Engineer: The target is a solute-binding protein family 3/N-terminal domain-containing protein from a marine metagenome.

Target sequence: MSVECEWVTQDWDGIIPALLQGKYDIIIAGMSITEERKEKVNFTNGYMNDGARFWTLNGSGLEGLSVDKFTGGVNKVNMNNASGKEQAAIGQLIAAFEGKTICVQSSTTHANFASQYMSGNSVVKFYQTVDDHNLDLIAGRCDAVLSDVASAIDFMETDQGSGAVFTGPTFSGGPWGDGVGGAVRKEDTDILDMWNKAIAEMAADGTTAEITKKWFGRDMSM

Starting minibinder: MRRIKEIIITPLRNRRILVEIIFEDDGRIINILAILNPAESELLEEMLEVMTRDSDEPDIKIKYRS

A model of the two together, with the target as the first chain:
Amino acid sequence: MSVECEWVTQDWDGIIPALLQGKYDIIIAGMSITEERKEKVNFTNGYMNDGARFWTLNGSGLEGLSVDKFTGGVNKVNMNNASGKEQAAIGQLIAAFEGKTICVQSSTTHANFASQYMSGNSVVKFYQTVDDHNLDLIAGRCDAVLSDVASAIDFMETDQGSGAVFTGPTFSGGPWGDGVGGAVRKEDTDILDMWNKAIAEMAADGTTAEITKKWFGRDMSM
Amino acid sequence: MRRIKEIIITPLRNRRILVEIIFEDDGRIINILAILNPAESELLEEMLEVMTRDSDEPDIKIKYRS
């Protein structure tokens, strides 16, 4: 399993280096705003709060973990401000994956979380693409996936993904950063300002809330 | 003057698309790399609409790769 961790050759891994080399001037690709990435690039303000969530197949025995206790709606945990009760619930959620295989995309915030907090009690497998770990979930090589919510919903709406269900809360903050934003080179503050103005106008007039509600069934605006 | 010169769309799997936009702002060419699901595609479309709201440049050339 560790051999798969050494395969860091996919387009995502080169996306920031290519920006820095001037191949393009802004990346709009659902990229999480994180402190590690801010060392190399600037970000626009967040244009969507995508979040991350575990998901599994119906019949796995992993469905229905803790999320149902929190719902009168969408259950979200902001890791920057998680209460002691929320931290304990997260610990119980992670413990439920004891001995299970958790699949994540390489070089993502999800991979960082799984490596840091789950590799001591779970098998963490790394994949070059979302498509690859989705196929391995269906094939039974993964017990669960940790990914962004938007990607999971897209798969669940396919015939292959129709048996997949979320389990656990939606996570934000901490390892997952401050939503998703456009990445620009640090010197290109004029590009940054132009995009931030558009993002702010869309947030203020409700356009972002309307679009995300249409596609994801919930308001994912910042 | 802000305008979009060219949009190149390449379909990907799982309802995602790769969009390459050549955007001109006051004579500067801005290249956007976007890898989008349907919601992000609509959000980007609106961001570009806001950025080009004062532009009277009508011509956008859209190319599809298969």

Analyst: Every structure and outcome here is computed, and none is confirmed by experiment.

Engineer: How does the binder mutant Arg2Tyr+Arg28Gln+Leu33Thr stack up against the starting design?

Analyst: Behind it in predicted binding, so the start remains the current lead. In the binder's third strand, Leu33 rests against target Ile15 and Tyr24 and makes backbone hydrogen bonds to target Ile26 and Ile28; threonine only grazes that surface. Gln28 gives up salt bridges to target Asp188 and Asp190. These losses may outweigh Tyr2's closer contact with target Met194.

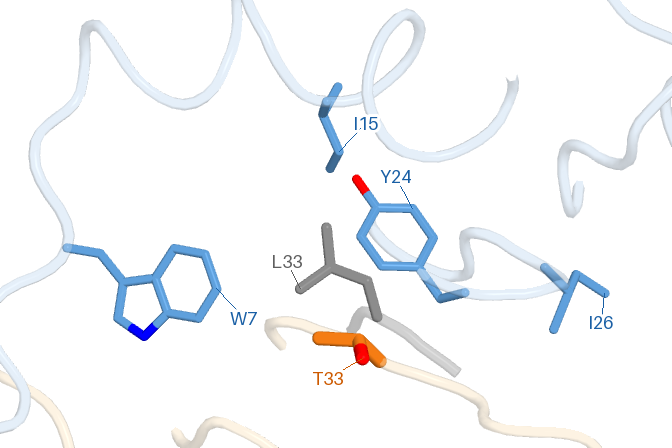
Leu33Thr beside target Trp7, Ile15, Tyr24 and Ile26, with the old side chain gray, the new one orange and target residues blue. Here and below, any dashes link polar atoms that lie close in one sampled model; only those that persist from model to model count as bonds in the text.

Engineer: Will the target be bound less tightly after Ile35Asn+Glu42Leu?

Analyst: No, about equally tightly in the prediction. Asn35 keeps the third strand's backbone bond to target Ile28 and adds a hydrogen bond to the backbone of target Ala29. In the binder's helix, Leu42 trades a salt bridge with target Lys214 and a hydrogen bond to Trp215 for nonpolar contact with that tryptophan.

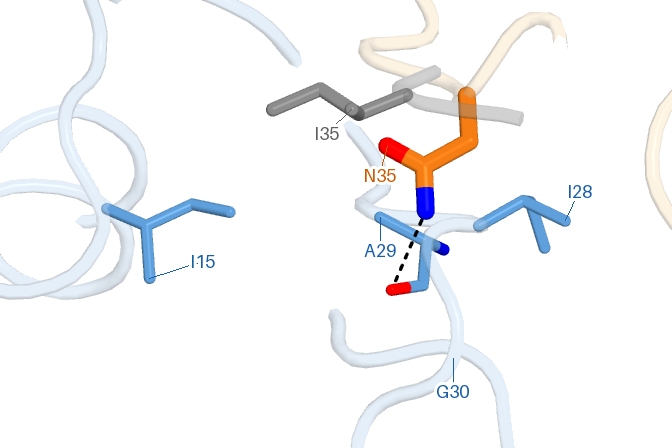
Ile35Asn with target Ile15, Ile28, Ala29 and Gly30.

Engineer: Is Arg28Phe+Leu33Trp favourable or unfavourable for binding?

Analyst: Neither; it is predicted to be neutral. Trp33 preserves leucine's contacts and backbone bonds and also reaches target Ala29, suggesting room for a large hydrophobic side chain. Phe28 finds no lasting partner, so a mutant can hold level without Arg28's salt bridges.

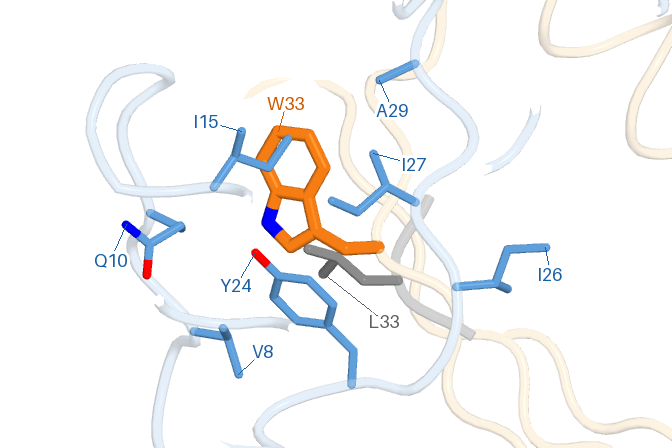
Leu33Trp among target residues including Ile15, Tyr24, Ile26 and Ala29.

Engineer: Is Arg15Lys+Arg16Lys+Pro38Arg worth making?

Analyst: Not for binding; no change is expected. Lys15, in a binder loop, drops the salt bridge to target Asp154, and Lys16 only brushes the target. Arg38, in the helix, keeps proline's contact with target Trp215 and pairs with target Asp154 and Glu157, perhaps compensating.

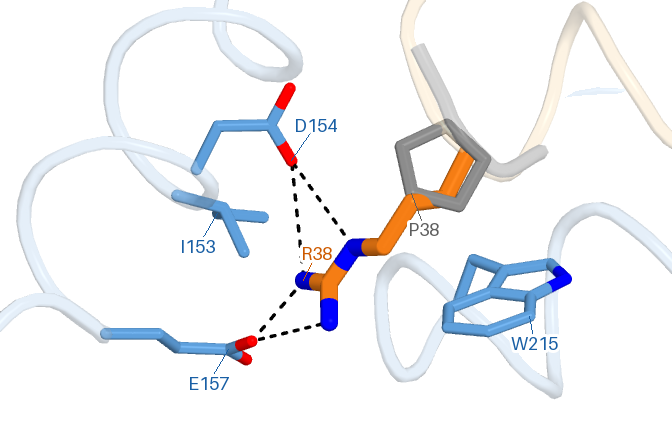
Pro38Arg with target Ile153, Asp154, Glu157 and Trp215.

Engineer: Where does Ile32Arg+Glu42Ser+Glu46Val stand against the current lead?

Analyst: Far behind in predicted binding. The complex cannot be placed reliably, so the new contacts are unknown. In the lead, third-strand Ile32 nestles among target Ile26, Ile28 and Trp195, while the helix glutamates lie along target Met202, Thr207 and Ile211. Burying arginine's charge in Ile32's greasy site is a plausible cause, though the helix mutations may contribute.

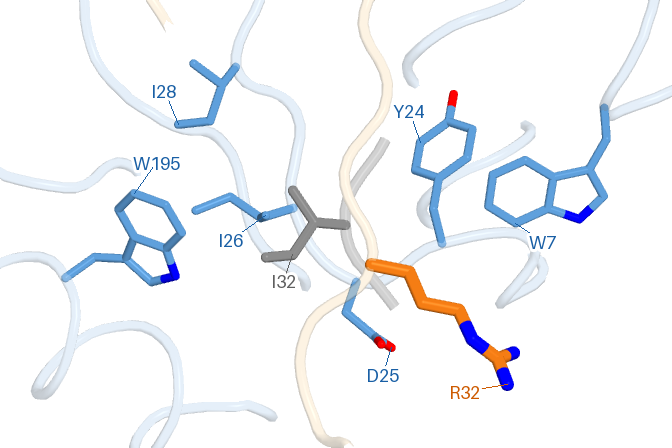
Ile32Arg with nearby target residues, including Ile26, Ile28 and Trp195.

Engineer: Does Arg28Tyr+Leu48Met+Met51Phe loosen binding?

Analyst: No, predicted binding stays level. In the helix, Phe51 covers the same target residues as methionine, namely Met194, Trp195 and Ala198, and binder Met48 comes closer to Trp195 than leucine does. Tyr28 loses the salt bridges and only skims the target. The hydrophobic patch seems to accept either set of nonpolar side chains.

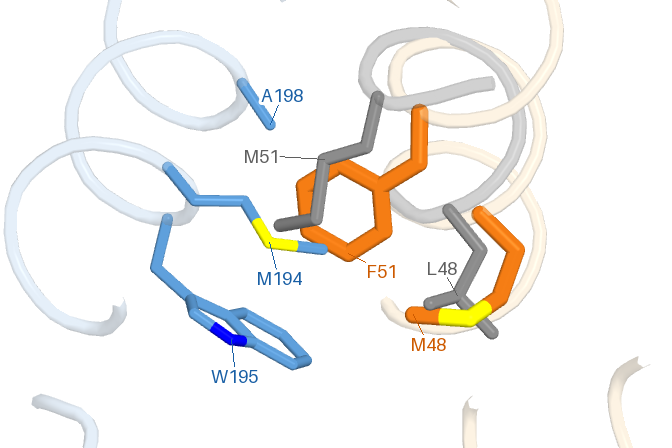
Met51Phe and Leu48Met with target Met194, Trp195 and Ala198.

Engineer: Would you call Asn14Lys+Glu42Arg favourable or unfavourable?

Analyst: Unfavourable, by the prediction. Lys14, in the loop, loses asparagine's hydrogen bond to target Asp131. Arg42 lies against target Ile211 and Trp215 but forfeits the salt bridge to Lys214. Since the Leu42 mutant loses that bridge and stays level, placing a positive charge near the lysine may be the greater problem.

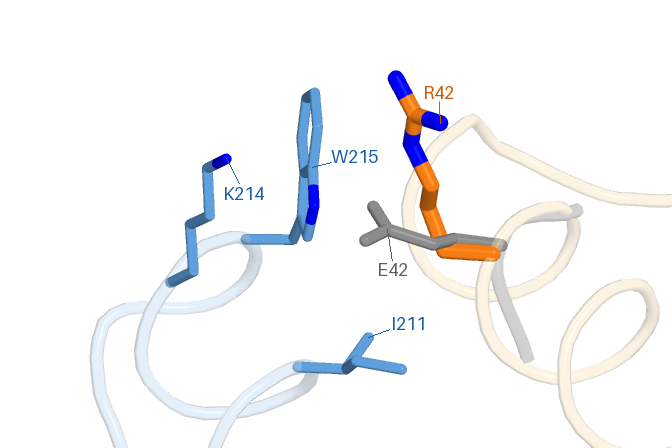
Glu42Arg with target Ile211, Lys214 and Trp215.

Engineer: I'm considering Pro38Gly+Glu42Tyr. Worth it?

Analyst: Not for affinity, which is predicted to stay about the same. Gly38 gives up most of proline's contact with target Trp215, while Tyr42 leans on that ring and target Ile211. As with leucine, an uncharged, bulky side chain at 42 appears able to replace glutamate's polar bonds.

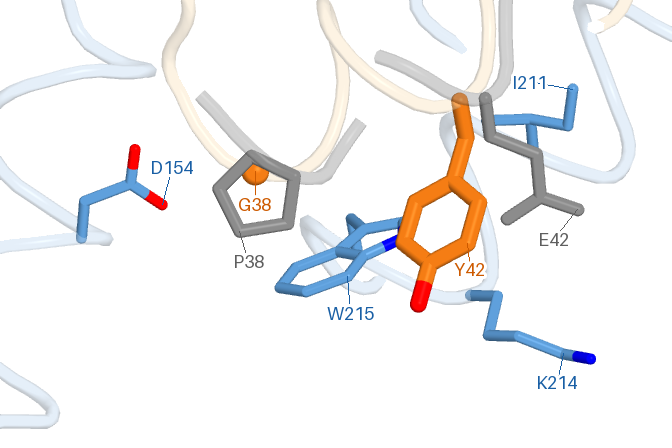
Glu42Tyr and Pro38Gly with target Asp154, Ile211, Lys214 and Trp215.

Engineer: How does Phe23Tyr+Arg28Lys+Asn31Gln compare with the current lead?

Analyst: It is predicted to bind more weakly. Gln31 retains the third strand's backbone bonds to target Asp25 and Ile26. Tyr23, in the second strand, largely loses phenylalanine's contact with target Met194, and Lys28 fails to keep arginine's salt bridges. Other mutants lose those bridges and stay level, so an added hydroxyl near the nonpolar methionine is a reasonable suspect.

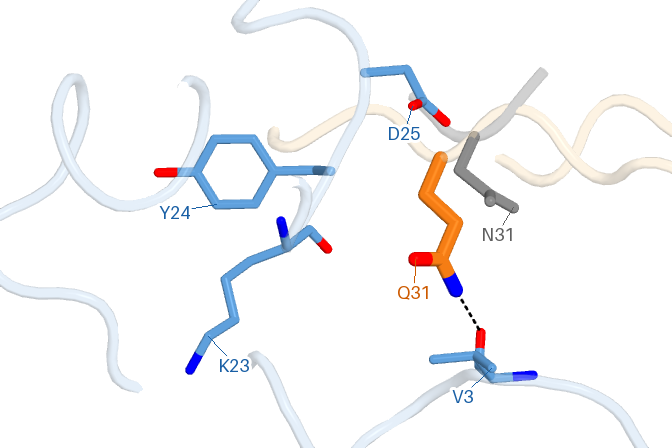
Asn31Gln with target Val3, Lys23, Tyr24 and Asp25.

Engineer: Will Ile8Thr+Asn14His+Ile17Lys leave the target less tightly bound?

Analyst: No, more tightly in the prediction, and this mutant becomes the current lead, carrying all three mutations forward. The contacts don't explain the gain. Strand positions 8 and 17 have no consistent target partner before or after, and His14 exchanges the hydrogen bond to target Asp131 for a glancing contact.

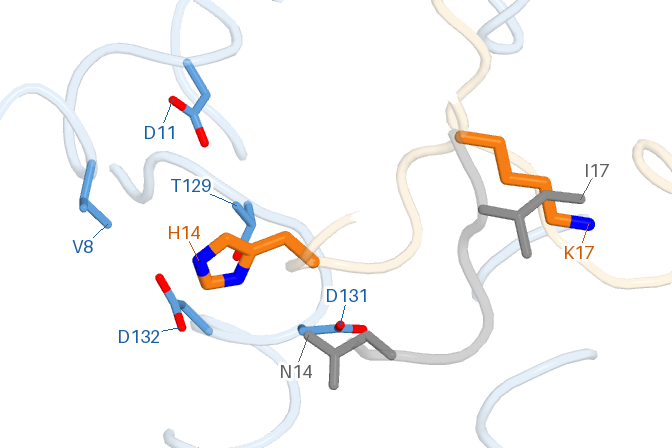
Asn14His and Ile17Lys near target Val8, Asp11, Thr129, Asp131 and Asp132, with the old binder laid onto the new pose.

Engineer: Does Arg15Asn+Ile35Asn+Pro38Lys help or hurt binding?

Analyst: It is predicted to hurt. Asn15 loses the salt bridge to target Asp154, and Lys38 touches target Trp215 without supplying a replacement, unlike Arg38 earlier. Asn35 keeps its backbone bond but this time loses target Ala29. Either loss could contribute.

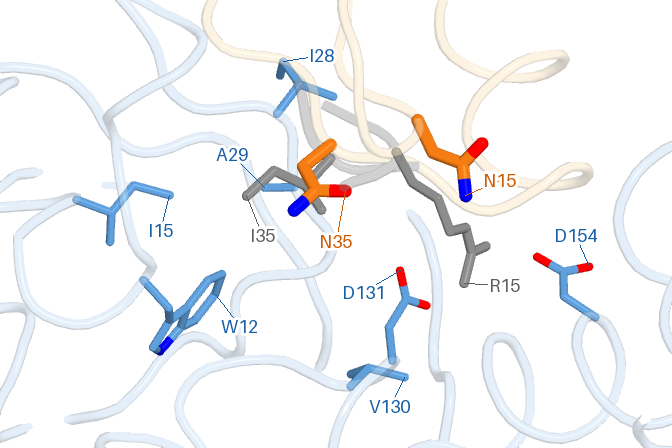
Ile35Asn and Arg15Asn among target residues including Ile28, Ala29, Asp131 and Asp154.

Engineer: Is Glu42Asp+Asp54Tyr worth a try?

Analyst: Probably not; binding is predicted to fall. Asp42 keeps the salt bridge to target Lys214 and the hydrogen bond to Trp215. Just past the helix, Tyr54 touches target Lys197 and hydrogen-bonds to target Glu201, but aspartate's salt bridge to that lysine is gone, which may be the cost.

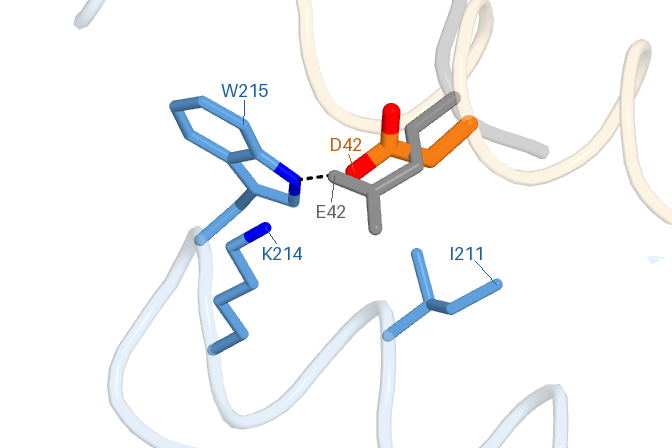
Glu42Asp with target Ile211, Lys214 and Trp215.

Engineer: How does Asp25Ala+Pro58Val measure up to the current lead?

Analyst: Ahead of it in predicted binding, so both mutations are kept in the new lead. Binder Asp25, in the second strand, has no stable partner, whereas alanine settles against target Met194. Binder Arg2 also meets that methionine, and Phe23 reaches target Trp195. Removing a charge may let this hydrophobic patch close up, although loop residue Val58, which stays clear of the target, could act indirectly.

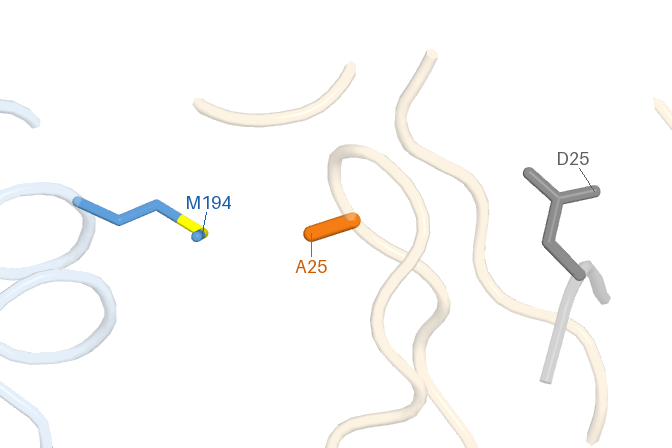
Asp25Ala beside target Met194, with the old binder laid onto the new pose.

Engineer: Is the hold on the target weaker with Glu42Asp+Leu43Val?

Analyst: No, it is expected to be about the same. Asp42 again keeps the polar bonds, which points toward Tyr54 in the earlier decline. In the helix, the shorter Val43 loses target Met48, Met202 and Thr208, keeps Ile211 and gains Tyr47. Binder Met47 picks up target Trp195 and Ile199, possibly making up the difference.

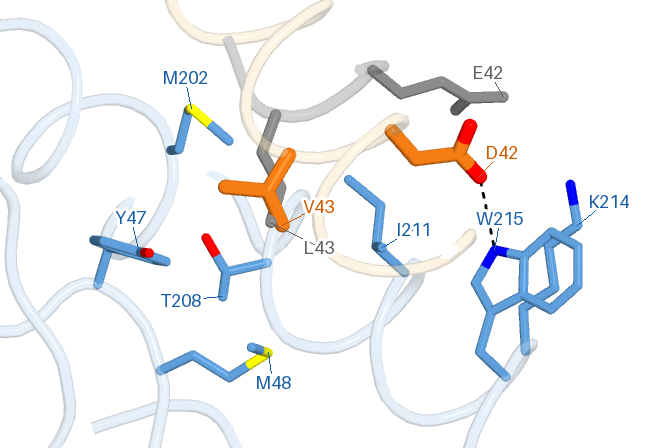
Leu43Val and Glu42Asp among target residues including Tyr47, Met202, Ile211, Lys214 and Trp215.

Engineer: Is Arg28Tyr+Ile35Val+Glu42Arg favourable or unfavourable?

Analyst: Unfavourable in the prediction. The binder shifts, and its Arg2 and Phe23 leave target Met194. Tyr28 swaps salt bridges for contact with target Asp190 and Met194, while Val35 keeps isoleucine's contacts. Arg42 loses target Lys214 and Trp215. Both Arg42 mutants fall behind, consistent with charge repulsion, though neither isolates it.

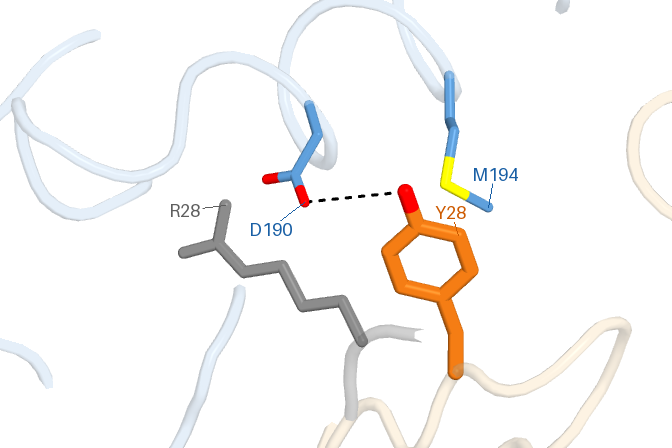
Arg28Tyr with target Asp190 and Met194, with the old binder laid onto the new pose.

Engineer: Would Ile30Thr+Leu33Asn+Ile35Val be worthwhile?

Analyst: Probably not; a large drop in binding is predicted. The third strand's backbone bonds at 33 and 35 survive, and Thr30 still touches target Ile191, but Asn33 loses target Ile15 and Val35 loses target Ala29. Smaller or more polar side chains seem to cover this surface poorly, echoing the Thr33 mutant.

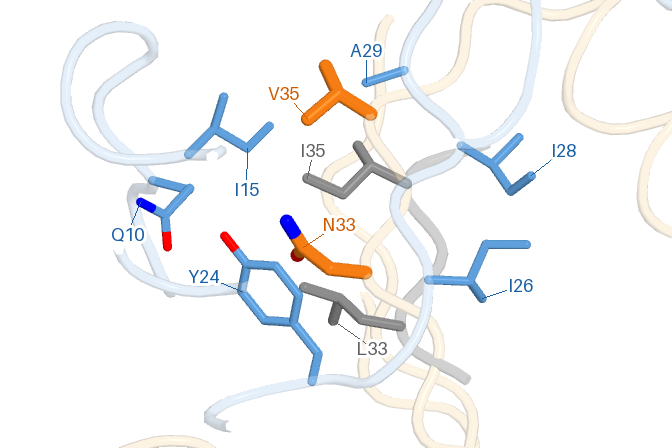
Leu33Asn and Ile35Val among target residues including Ile15, Tyr24, Ile28 and Ala29.

Engineer: Which design comes out best overall?

Analyst: The one carrying Ile8Thr+Asn14His+Ile17Lys+Asp25Ala+Pro58Val, predicted to bind far better than the start, with a confidently modelled interface.

Final sequence: MRRIKEITITPLRHRRKLVEIIFEADGRIINILAILNPAESELLEEMLEVMTRDSDEVDIKIKYRS

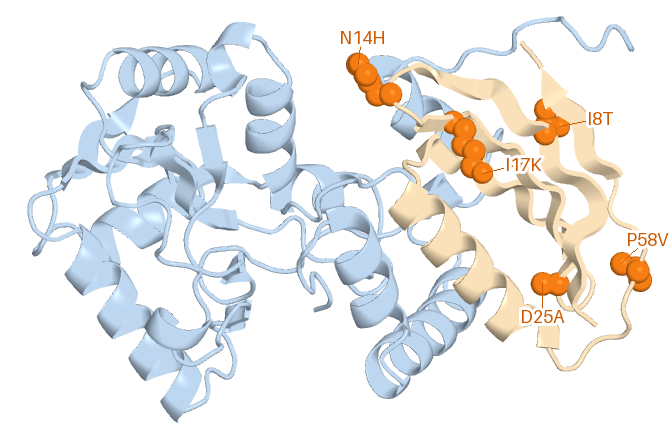
The final complex, with the target pale blue, the binder pale orange and side chains that differ from the start as orange spheres.

Engineer: What does this target want from a binder?

Analyst: The predictions favour a strand and a helix sharing a hydrophobic surface. Binder residues 31, 33 and 35 pair through their backbone with target residues 25 to 28. The side chains seem to matter too: isoleucine at 32 against target Ile26 and Trp195, and leucine or tryptophan at 33 against target Ile15 and Tyr24.

Along the helix, the favoured design places nonpolar Ala39, Leu43, Met47, Val50 and Met51 against the target's helical face, from Met194 to Phe216. Binder Phe23 and Ala25 add nonpolar cover over target Met194. At the rim, position 42 appears to accept an acid facing target Lys214 or a bulky uncharged residue against Trp215. Arg28's salt bridges look replaceable, though no substitution there comes with a gain.

The predictions argue against a charge at 32, small polar residues at 33 and arginine at 42, and more tentatively against tyrosine at 23 or 54. Every mutant combines several mutations, so these preferences remain inferences.